# Design review: a minibinder against a ParB/Sulfiredoxin domain-containing protein

The target is a ParB/Sulfiredoxin domain-containing protein from Actinomycetes.

Target sequence: MTVNWLDKPEDHDYQAATDYLTLVGEVDVVKRTVKALRNATLEYRKAKDILRAAHLDMLPKTNAHVARDLAKIAKDKSLSPILLVRGDARIGARLEIADGYHRVCASYLTDENTDIPCHLVSWA

Starting binder sequence: MSFRERYRKTIEVLERRARELEGENPAMAEELRRRIERLRELYRRYLAAAGGLDDEEVEPLIRTSSAAGRRLRRLRQEIQDAMRQALNEFSP

Here is the predicted structure of the unmutated complex.
Amino acid sequence: MTVNWLDKPEDHDYQAATDYLTLVGEVDVVKRTVKALRNATLEYRKAKDILRAAHLDMLPKTNAHVARDLAKIAKDKSLSPILLVRGDARIGARLEIADGYHRVCASYLTDENTDIPCHLVSWA
Amino acid sequence: MSFRERYRKTIEVLERRARELEGENPAMAEELRRRIERLRELYRRYLAAAGGLDDEEVEPLIRTSSAAGRRLRRLRQEIQDAMRQALNEFSP
Repeated sequence: MTVNWLDKPEDHDYQAATDYLTLVGEVDVVKRTVKALRNATLEYRKAKDILRAAHLDMLPKTNAHVARDLAKIAKDKSLSPILLVRGDARIGARLEIADGYHRVCASYLTDENTDIPCHLVSWA
Repeated sequence: MSFRERYRKTIEVLERRARELEGENPAMAEELRRRIERLRELYRRYLAAAGGLDDEEVEPLIRTSSAAGRRLRRLRQEIQDAMRQALNEFSP
């Protein structure tokens, strides 16, 4: 079973990213960062590397949001690429998964070696 | 945003999310409430370790290699990691 991906994120993914990022950054910085995310091109990362850099657990299939994404994969529906904001080891800032954490977990559970399409930018 | 201000804001967001989840998925709401209680316990330990110092007074102490500095740094990091995990895990 393989994971199908859209060519680019959907508009509502950027809204979700904004909602999350304003909990961890200042609004003006978040607005510029989300604008950069919209303008980024695709890169590819492994789920394990994303989760390790973000210092986030790999969630099991019993998680309701992961289960929802697994159901999409089973129906051959496409997932949106992941929105990522680069951390900074110099100040201890971790990678942020601005949108798509459950999709990363579902992709890993389907095929841990999937090259996950993402937009990855630095904080603006 | 100071560490204590971020803690307060995060708890408010998580409690609101727990209330939203009660109608959608009561089991997840209960798990989130347990995570919030664990965060409150860790925060109480952090404040006790800070011994009445505020964030500005704690900051230089955290930078030291002292036992007190290491304990505060560990507790702060543990709280930050737990907050990030809960925010990410329980968001839609």

All structures and effects described here come from comparing computer predictions of the complex, and none is measured.

## Helix 4 and the target surface around His55 and Tyr101

The first mutant, p.Glu89Asn in binder helix 4, is disfavored by the calculation. Glu89 rests against target Leu59 and hydrogen-bonds through its backbone to target His102. Asn89 trades both for a hydrogen bond to target Tyr101, while binder Gln85 loses its hold on target Tyr101 and Asp57, which suggests that the two amides compete. The parent sequence, the best design so far, changes only when a mutant improves on it, so it remains the starting design.

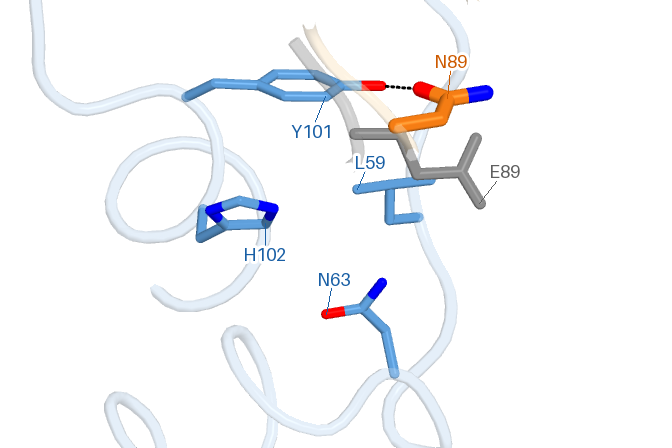
The site of p.Glu89Asn, with the old side chain in gray, the new one in orange and target Leu59, Asn63, Tyr101 and His102 in blue. Each close-up shows one of several predicted models, with close polar atoms joined by dashes; the description keeps to bonds found in a majority of the models.

Together, p.Asp81Asn and p.Arg84Glu are predicted to destabilize the complex greatly. In the parent sequence, Asp81 forms a salt bridge with target Arg94, and Arg84 forms one with target Glu96. Asn81 keeps only a hydrogen bond to Arg94 and leaves target His55. Glu84 pairs with Arg94 but sits near the like-charged Glu96 and drops the hydrogen bonds to the target backbone at Ala54 and Leu95. Disrupted charge pairing is the likely cost.

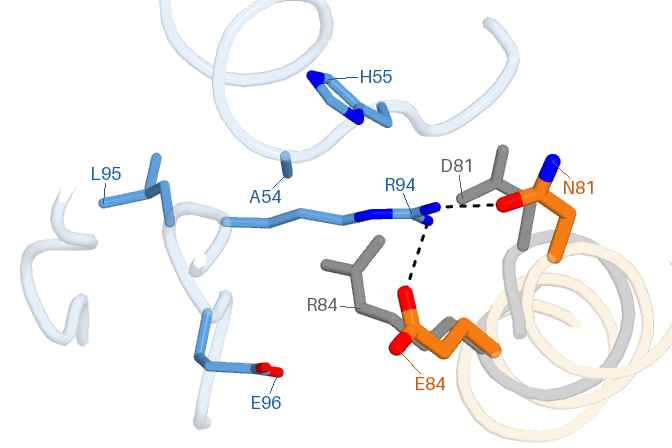
Substitutions p.Asp81Asn and p.Arg84Glu beside target Ala54, His55, Arg94, Leu95 and Glu96.

The calculation disfavors p.Met28Leu, in helix 2, combined with p.Asp81His. Binder residue 28 only grazes the target around Ala64 in either form. His81 still lies against target His55, but lacks aspartate's hydrogen bond to it and the salt bridge to target Arg94, making this the more plausible source of the loss.

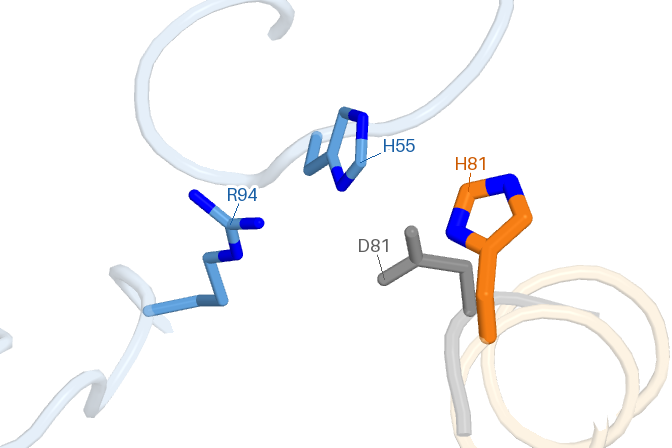
Substitution p.Asp81His with target His55 and Arg94.

## Helices 3 and 1 and the edge of the interface

The helix 3 pair p.Val58Thr and p.Ile62Met leaves predicted stability essentially unchanged. Neither position makes lasting contact with the target before or after, so the new hydroxyl and the more flexible methionine have no partner there. Neither is kept.

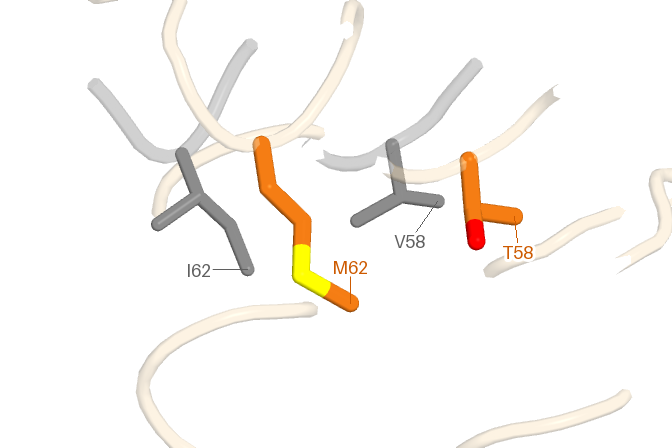
Substitutions p.Val58Thr and p.Ile62Met, with no target residue near enough to draw.

The calculation is indifferent to p.Lys9Arg in helix 1 with p.Phe90Tyr in helix 4. Binder Lys9 brushes target Thr22 and Leu23, and arginine brushes only Thr22. Either ring at position 90 just reaches target His65. These conservative exchanges at the rim add no firm contact and are not carried forward.

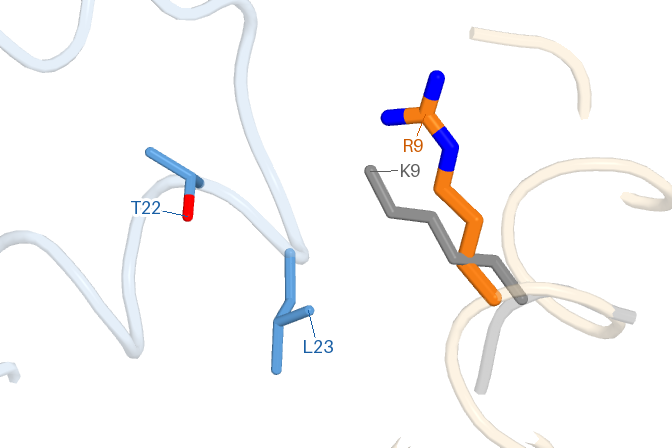
Substitution p.Lys9Arg near target Thr22 and Leu23.

On its own, p.Thr10Asn in helix 1 is predicted to stabilize the complex. Thr10 has no persistent target contact, whereas Asn10 lightly touches target Leu23. So faint a contact does not fully explain the gain. Asn10 enters the parent sequence.

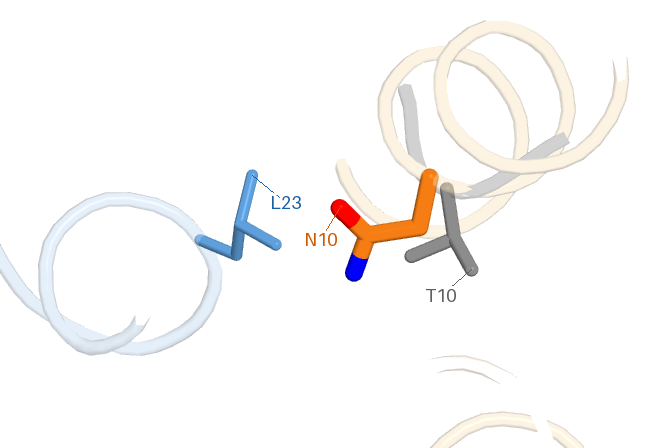
Substitution p.Thr10Asn next to target Leu23.

## Helices 1 and 4 along target Tyr20, Leu23 and Arg94

A mutant carrying p.Asn10Val and p.Arg84Ile is disfavored by the calculation. Val10 gives up the light touch on target Leu23. Ile84 still leans on target Arg94, but a hydrocarbon side chain cannot reproduce the salt bridge to target Glu96 or the hydrogen bonds to the target backbone. Those losses probably outweigh new packing of binder Met28 on target Ala64 and binder Leu87 on target Tyr20.

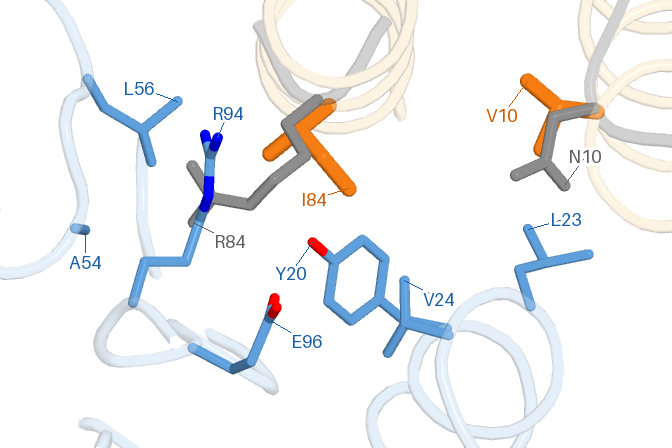
Substitutions p.Asn10Val and p.Arg84Ile among target residues including Tyr20, Leu23, Arg94 and Glu96.

Combining p.Arg6Met with p.Asn88His is favored by the calculation. Met6 lies against target Val24 as arginine does, without the charge. His88 preserves asparagine's hydrogen bond to target Tyr20 and its packing with target Tyr20, Leu56 and Tyr101, and the larger ring also reaches target Ile97. Elsewhere, binder Lys9 gains target Leu23 and binder Gln77 gains target Gly92 and Arg94, although binder Glu89 loses its bond to target His102. Fuller packing at position 88 may help, but neither substitution is tested alone. Both join the parent sequence.

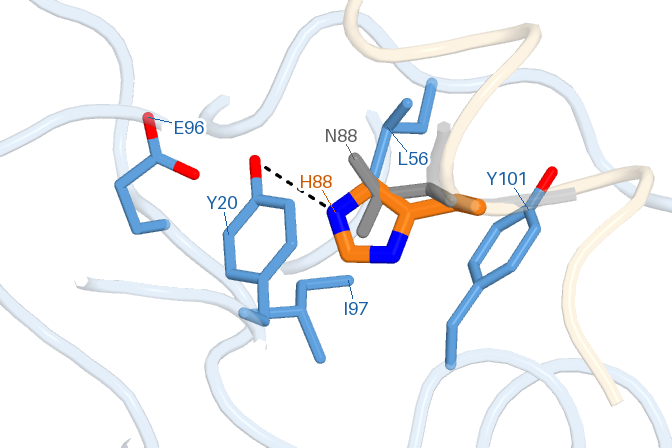
Substitution p.Asn88His surrounded by target Tyr20, Leu56, Glu96, Ile97 and Tyr101.

With p.Lys9Trp and p.Gln85Lys, the predicted destabilization is large. In the parent sequence, Lys9 hydrogen-bonds to the backbone of target Thr22 and rests on target Leu23. Binder Gln85 fits against target Leu56 and Asp57, bonding to the Asp57 backbone and to target Tyr101. The mutant cannot be placed reliably on the target, so its contacts are unknown. Lysine may be a poor stand-in for an amide that both donates and accepts hydrogen bonds, but the bulky tryptophan could also be responsible.

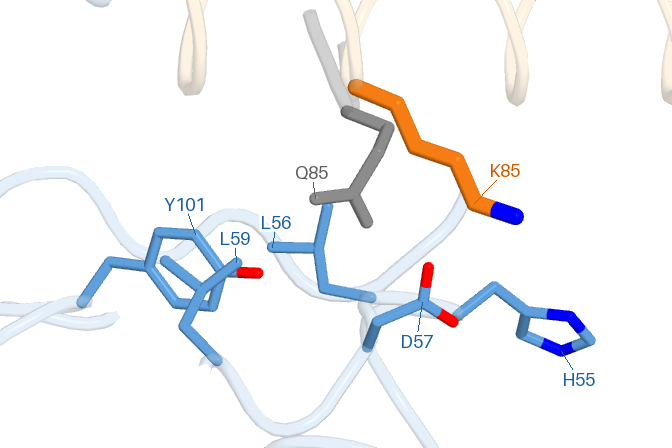
Substitution p.Gln85Lys with target His55, Leu56, Asp57, Leu59 and Tyr101.

The pair p.Asp81Tyr and p.Arg84Met is strongly disfavored by the calculation. No dependable binding arrangement emerges for this mutant either. It removes the charges that pair with target Arg94 and Glu96, so a reasonable inference is that those salt bridges help position helix 4.

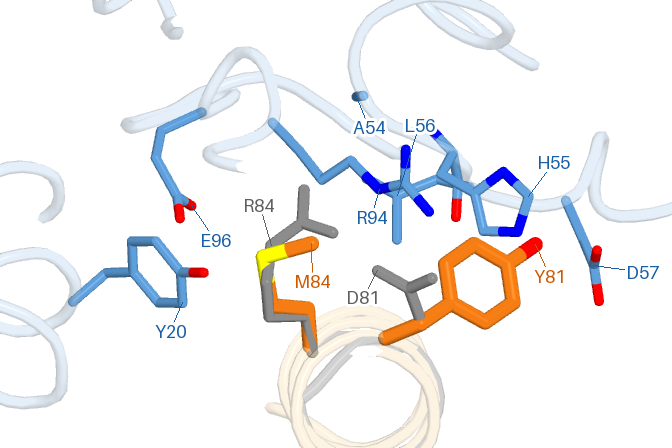
Substitutions p.Asp81Tyr and p.Arg84Met, laid onto the earlier design's pose, near target His55, Asp57, Arg94 and Glu96.

Introducing p.Arg84His along with p.Ser91Met, in the binder's terminal loop, is predicted to destabilize the complex severely. His84 hydrogen-bonds to target Tyr20 and the backbone of target Ala54 and meets target Leu56 and Arg94, but forms no salt bridge with target Glu96. Met91 loses serine's backbone hydrogen bond to target His65, and binder Gln77 lets go of target Gly92 and Arg94. Histidine's new contacts apparently cannot cover these losses.

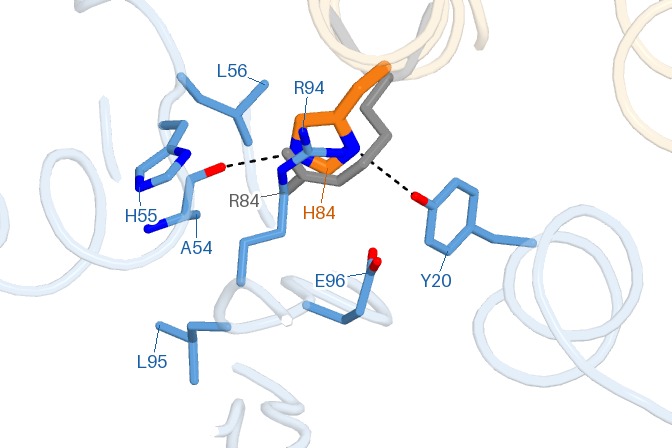
Substitution p.Arg84His amid target Tyr20, Ala54, Leu56, Arg94 and Glu96.

When p.Arg84His is paired with p.Leu87Pro, the calculation heavily disfavors the mutant. His84 again lacks the bridge to target Glu96. Binder Leu87 covers target Tyr20 and Leu23, whereas proline has no steady partner and may distort helix 4. The histidine shared with the previous mutant is a suspect, though proline could be costly by itself.

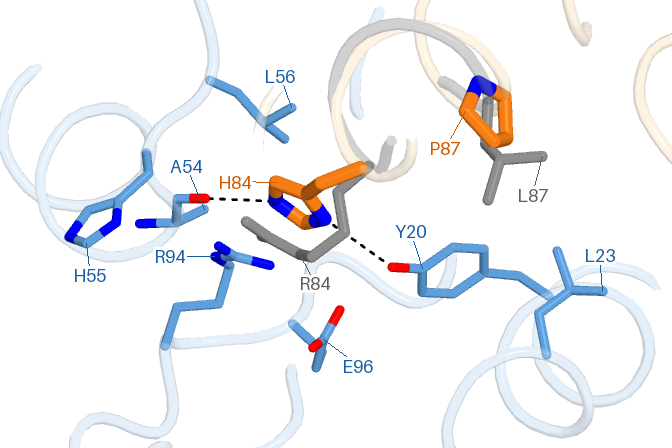
Substitutions p.Arg84His and p.Leu87Pro facing target Tyr20, Leu23, Arg94 and Glu96.

The single substitution p.Asn10Ser is neither favored nor disfavored by the calculation. In the current parent sequence, Asn10 hydrogen-bonds to the backbone of target Leu23, which serine merely skims. Binder Lys9 also loses its contacts, while binder Met1 settles on Leu23. The asparagine's hydrogen bond therefore seems dispensable or easily offset. Asn10 stays.

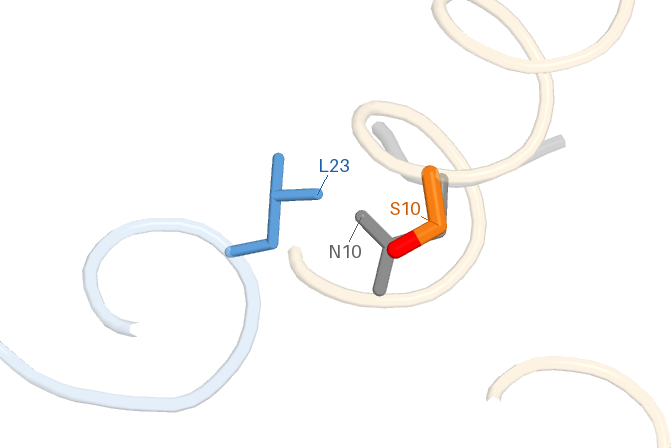
Substitution p.Asn10Ser beside target Leu23.

Making p.Arg84Met and p.Leu87Phe together is predicted to destabilize the complex sharply. Met84 contacts target Tyr20 and Val24, abandoning arginine's network with target Ala54, Arg94, Leu95 and Glu96. Phe87 keeps target Leu23 but loses Tyr20, and binder Met1, Lys9 and Asn10 all shed contacts. Hydrophobic packing at position 84 appears a poor exchange for the polar network, although phenylalanine's share cannot be separated.

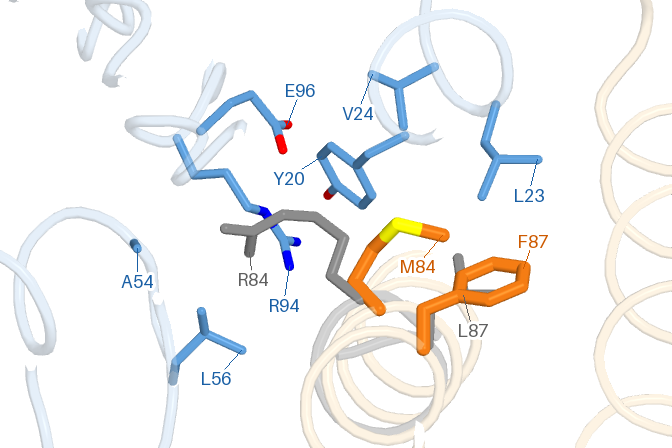
Substitutions p.Arg84Met and p.Leu87Phe with target Tyr20, Leu23, Val24, Arg94 and Glu96.

The mutant with p.Asp81Tyr and p.His88Arg is disfavored by the calculation. Tyr81 stays against target His55 and hydrogen-bonds to target Asp57, but the salt bridge to target Arg94 is gone. Arg88 still sits among target Tyr20, Leu56 and Tyr101, swapping the hydrogen bond to Tyr20 for one to the backbone of target Ile97. Binder Met1 and Lys9 lose contacts too, and either substitution could account for the result.

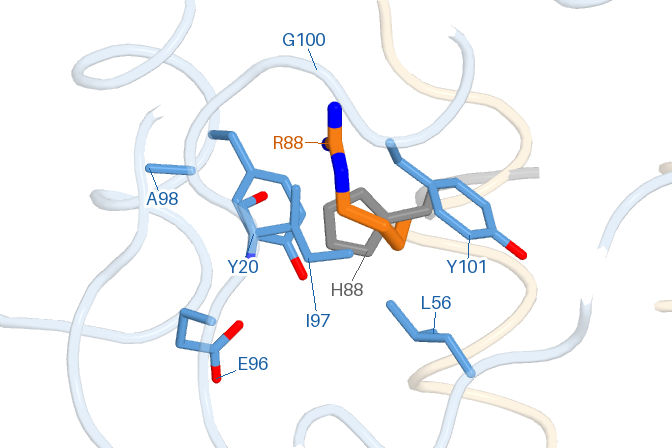
Substitution p.His88Arg among target residues including Tyr20, Leu56, Ile97 and Tyr101.

For p.Gln77His with p.Gln85Tyr, the calculation predicts a much less stable complex. Binder Gln77 hydrogen-bonds to the backbone of target Gly92 and lies along target Arg94, while binder Gln85 links target Asp57 and Tyr101. The mutant's placement is too uncertain to show what the rings do. Both mutants that replace Gln85 end this way, which hints that its slim amide matters, though each carries a second substitution.

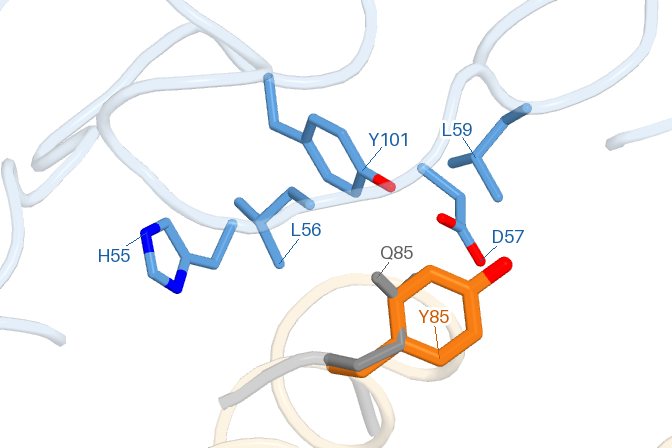
Substitution p.Gln85Tyr near target His55, Leu56, Asp57, Leu59 and Tyr101.

## The target's Leu23–Val24 patch and Arg94 loop

In helix 1, p.Met6Gln and p.Glu22Gln have no appreciable effect on predicted stability. Gln6 only grazes target Leu23 and Val24, where methionine packs against Val24, and binder residue 22 makes no steady contact in either form. Binder Arg84 loses its bond to the backbone of target Leu95 without evident cost. Position 6 appears tolerant, and the parent sequence is retained.

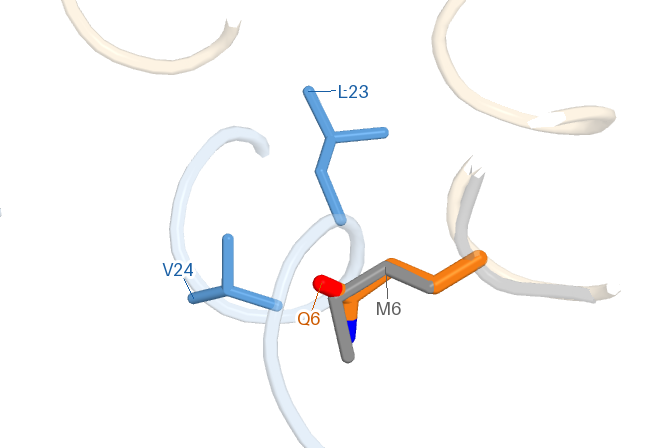
Substitution p.Met6Gln next to target Leu23 and Val24.

Tested alone, p.Asp81Asn is predicted to destabilize the complex. Asparagine is nearly the same shape as aspartate but neutral, so the salt bridge to target Arg94 becomes a hydrogen bond. Packing on target His55 also disappears, binder Gln77 loses target Gly92 and Arg94, and binder Arg84 loses its bond to target Ala54. This is the cleanest evidence that position 81 benefits from a negative charge, and it agrees with the histidine and tyrosine mutants.

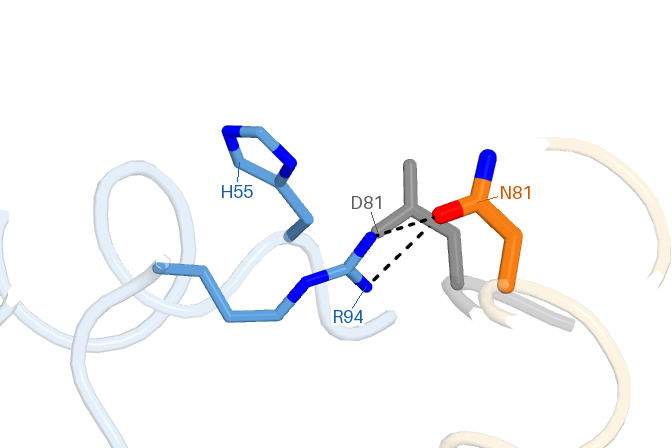
Substitution p.Asp81Asn with target His55 and Arg94.

The combination of p.Asn10Phe and p.Gln77Asn is favored by the calculation. Phe10 exchanges a hydrogen bond to the target backbone for packing across target Leu23 and Val24. The shorter Asn77 loses the bond to target Gly92 and scarcely reaches target Arg94. Binder Met1 gains packing on target Leu23 and Gly25, and binder Asp81 gains a hydrogen bond to target His55, while binder Lys9 loses its packing and Arg84 its bonds to the target backbone. Covering the hydrophobic patch plausibly drives the gain, though phenylalanine is not tested alone. Both substitutions are kept.

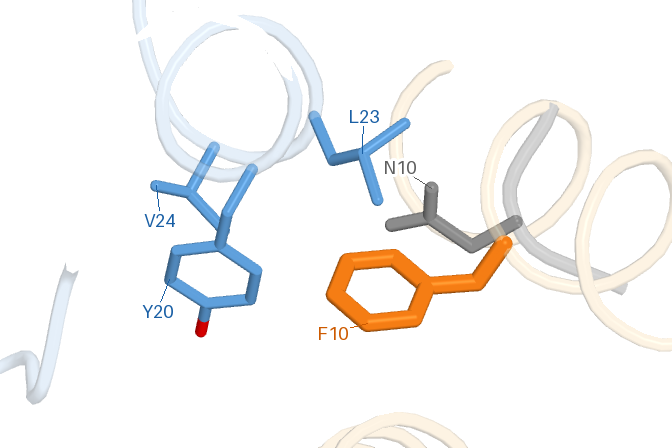
Substitution p.Asn10Phe beside target Tyr20, Leu23 and Val24.

## The interface as a whole

The best design differs from the start by p.Arg6Met, p.Thr10Phe, p.Gln77Asn and p.Asn88His. The calculation favors it over the start by a wide margin, and its interface is predicted with confidence.

Final binder sequence: MSFREMYRKFIEVLERRARELEGENPAMAEELRRRIERLRELYRRYLAAAGGLDDEEVEPLIRTSSAAGRRLRRLRNEIQDAMRQALHEFSP

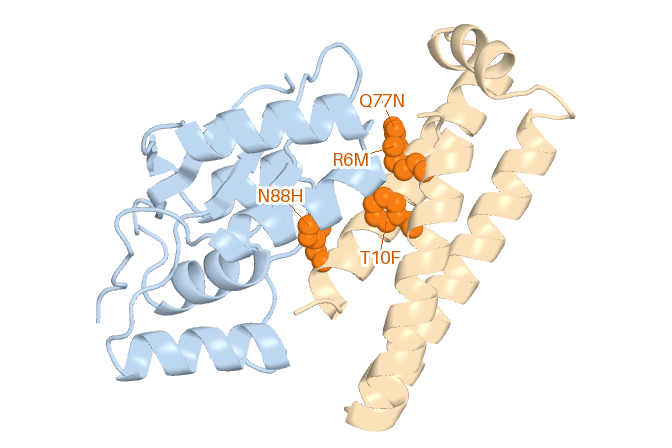
The whole final complex, with the target in pale blue, the binder in pale orange and side chains that differ from the start as orange spheres.

The predictions favor a binder whose helix 4 answers the target's Arg94 and Glu96 with opposite charges: aspartate at position 81 and arginine at 84. Every mutant that replaces either is disfavored, although only Asp81 is tested alone. Arg84 keeps its salt bridge in the best design while its bonds to the target backbone lapse, so charge and reach seem to be what count.

Further along that helix, the predictions favor glutamine at 85, bonding to target Asp57 and Tyr101, and leucine at 87 against target Tyr20. Histidine suits position 88, among target Tyr20, Leu56 and Tyr101, and glutamate is preferred to asparagine at 89, beside target Leu59. Over the target's Leu23 and Val24, the best design presents a hydrophobic surface made of binder Met1, Met6, Phe10 and Val13, though positions 6 and 10 also tolerate polar residues.

The calculation gives no reward for the substitutions tried on helix 3 or for conservative exchanges at binder positions 9 and 90. It argues against neutralizing position 81 or putting an acidic, hydrophobic or histidine side chain at 84. On the weaker evidence of paired substitutions, it also argues against lysine or tyrosine at 85, proline or phenylalanine at 87, and arginine at 88.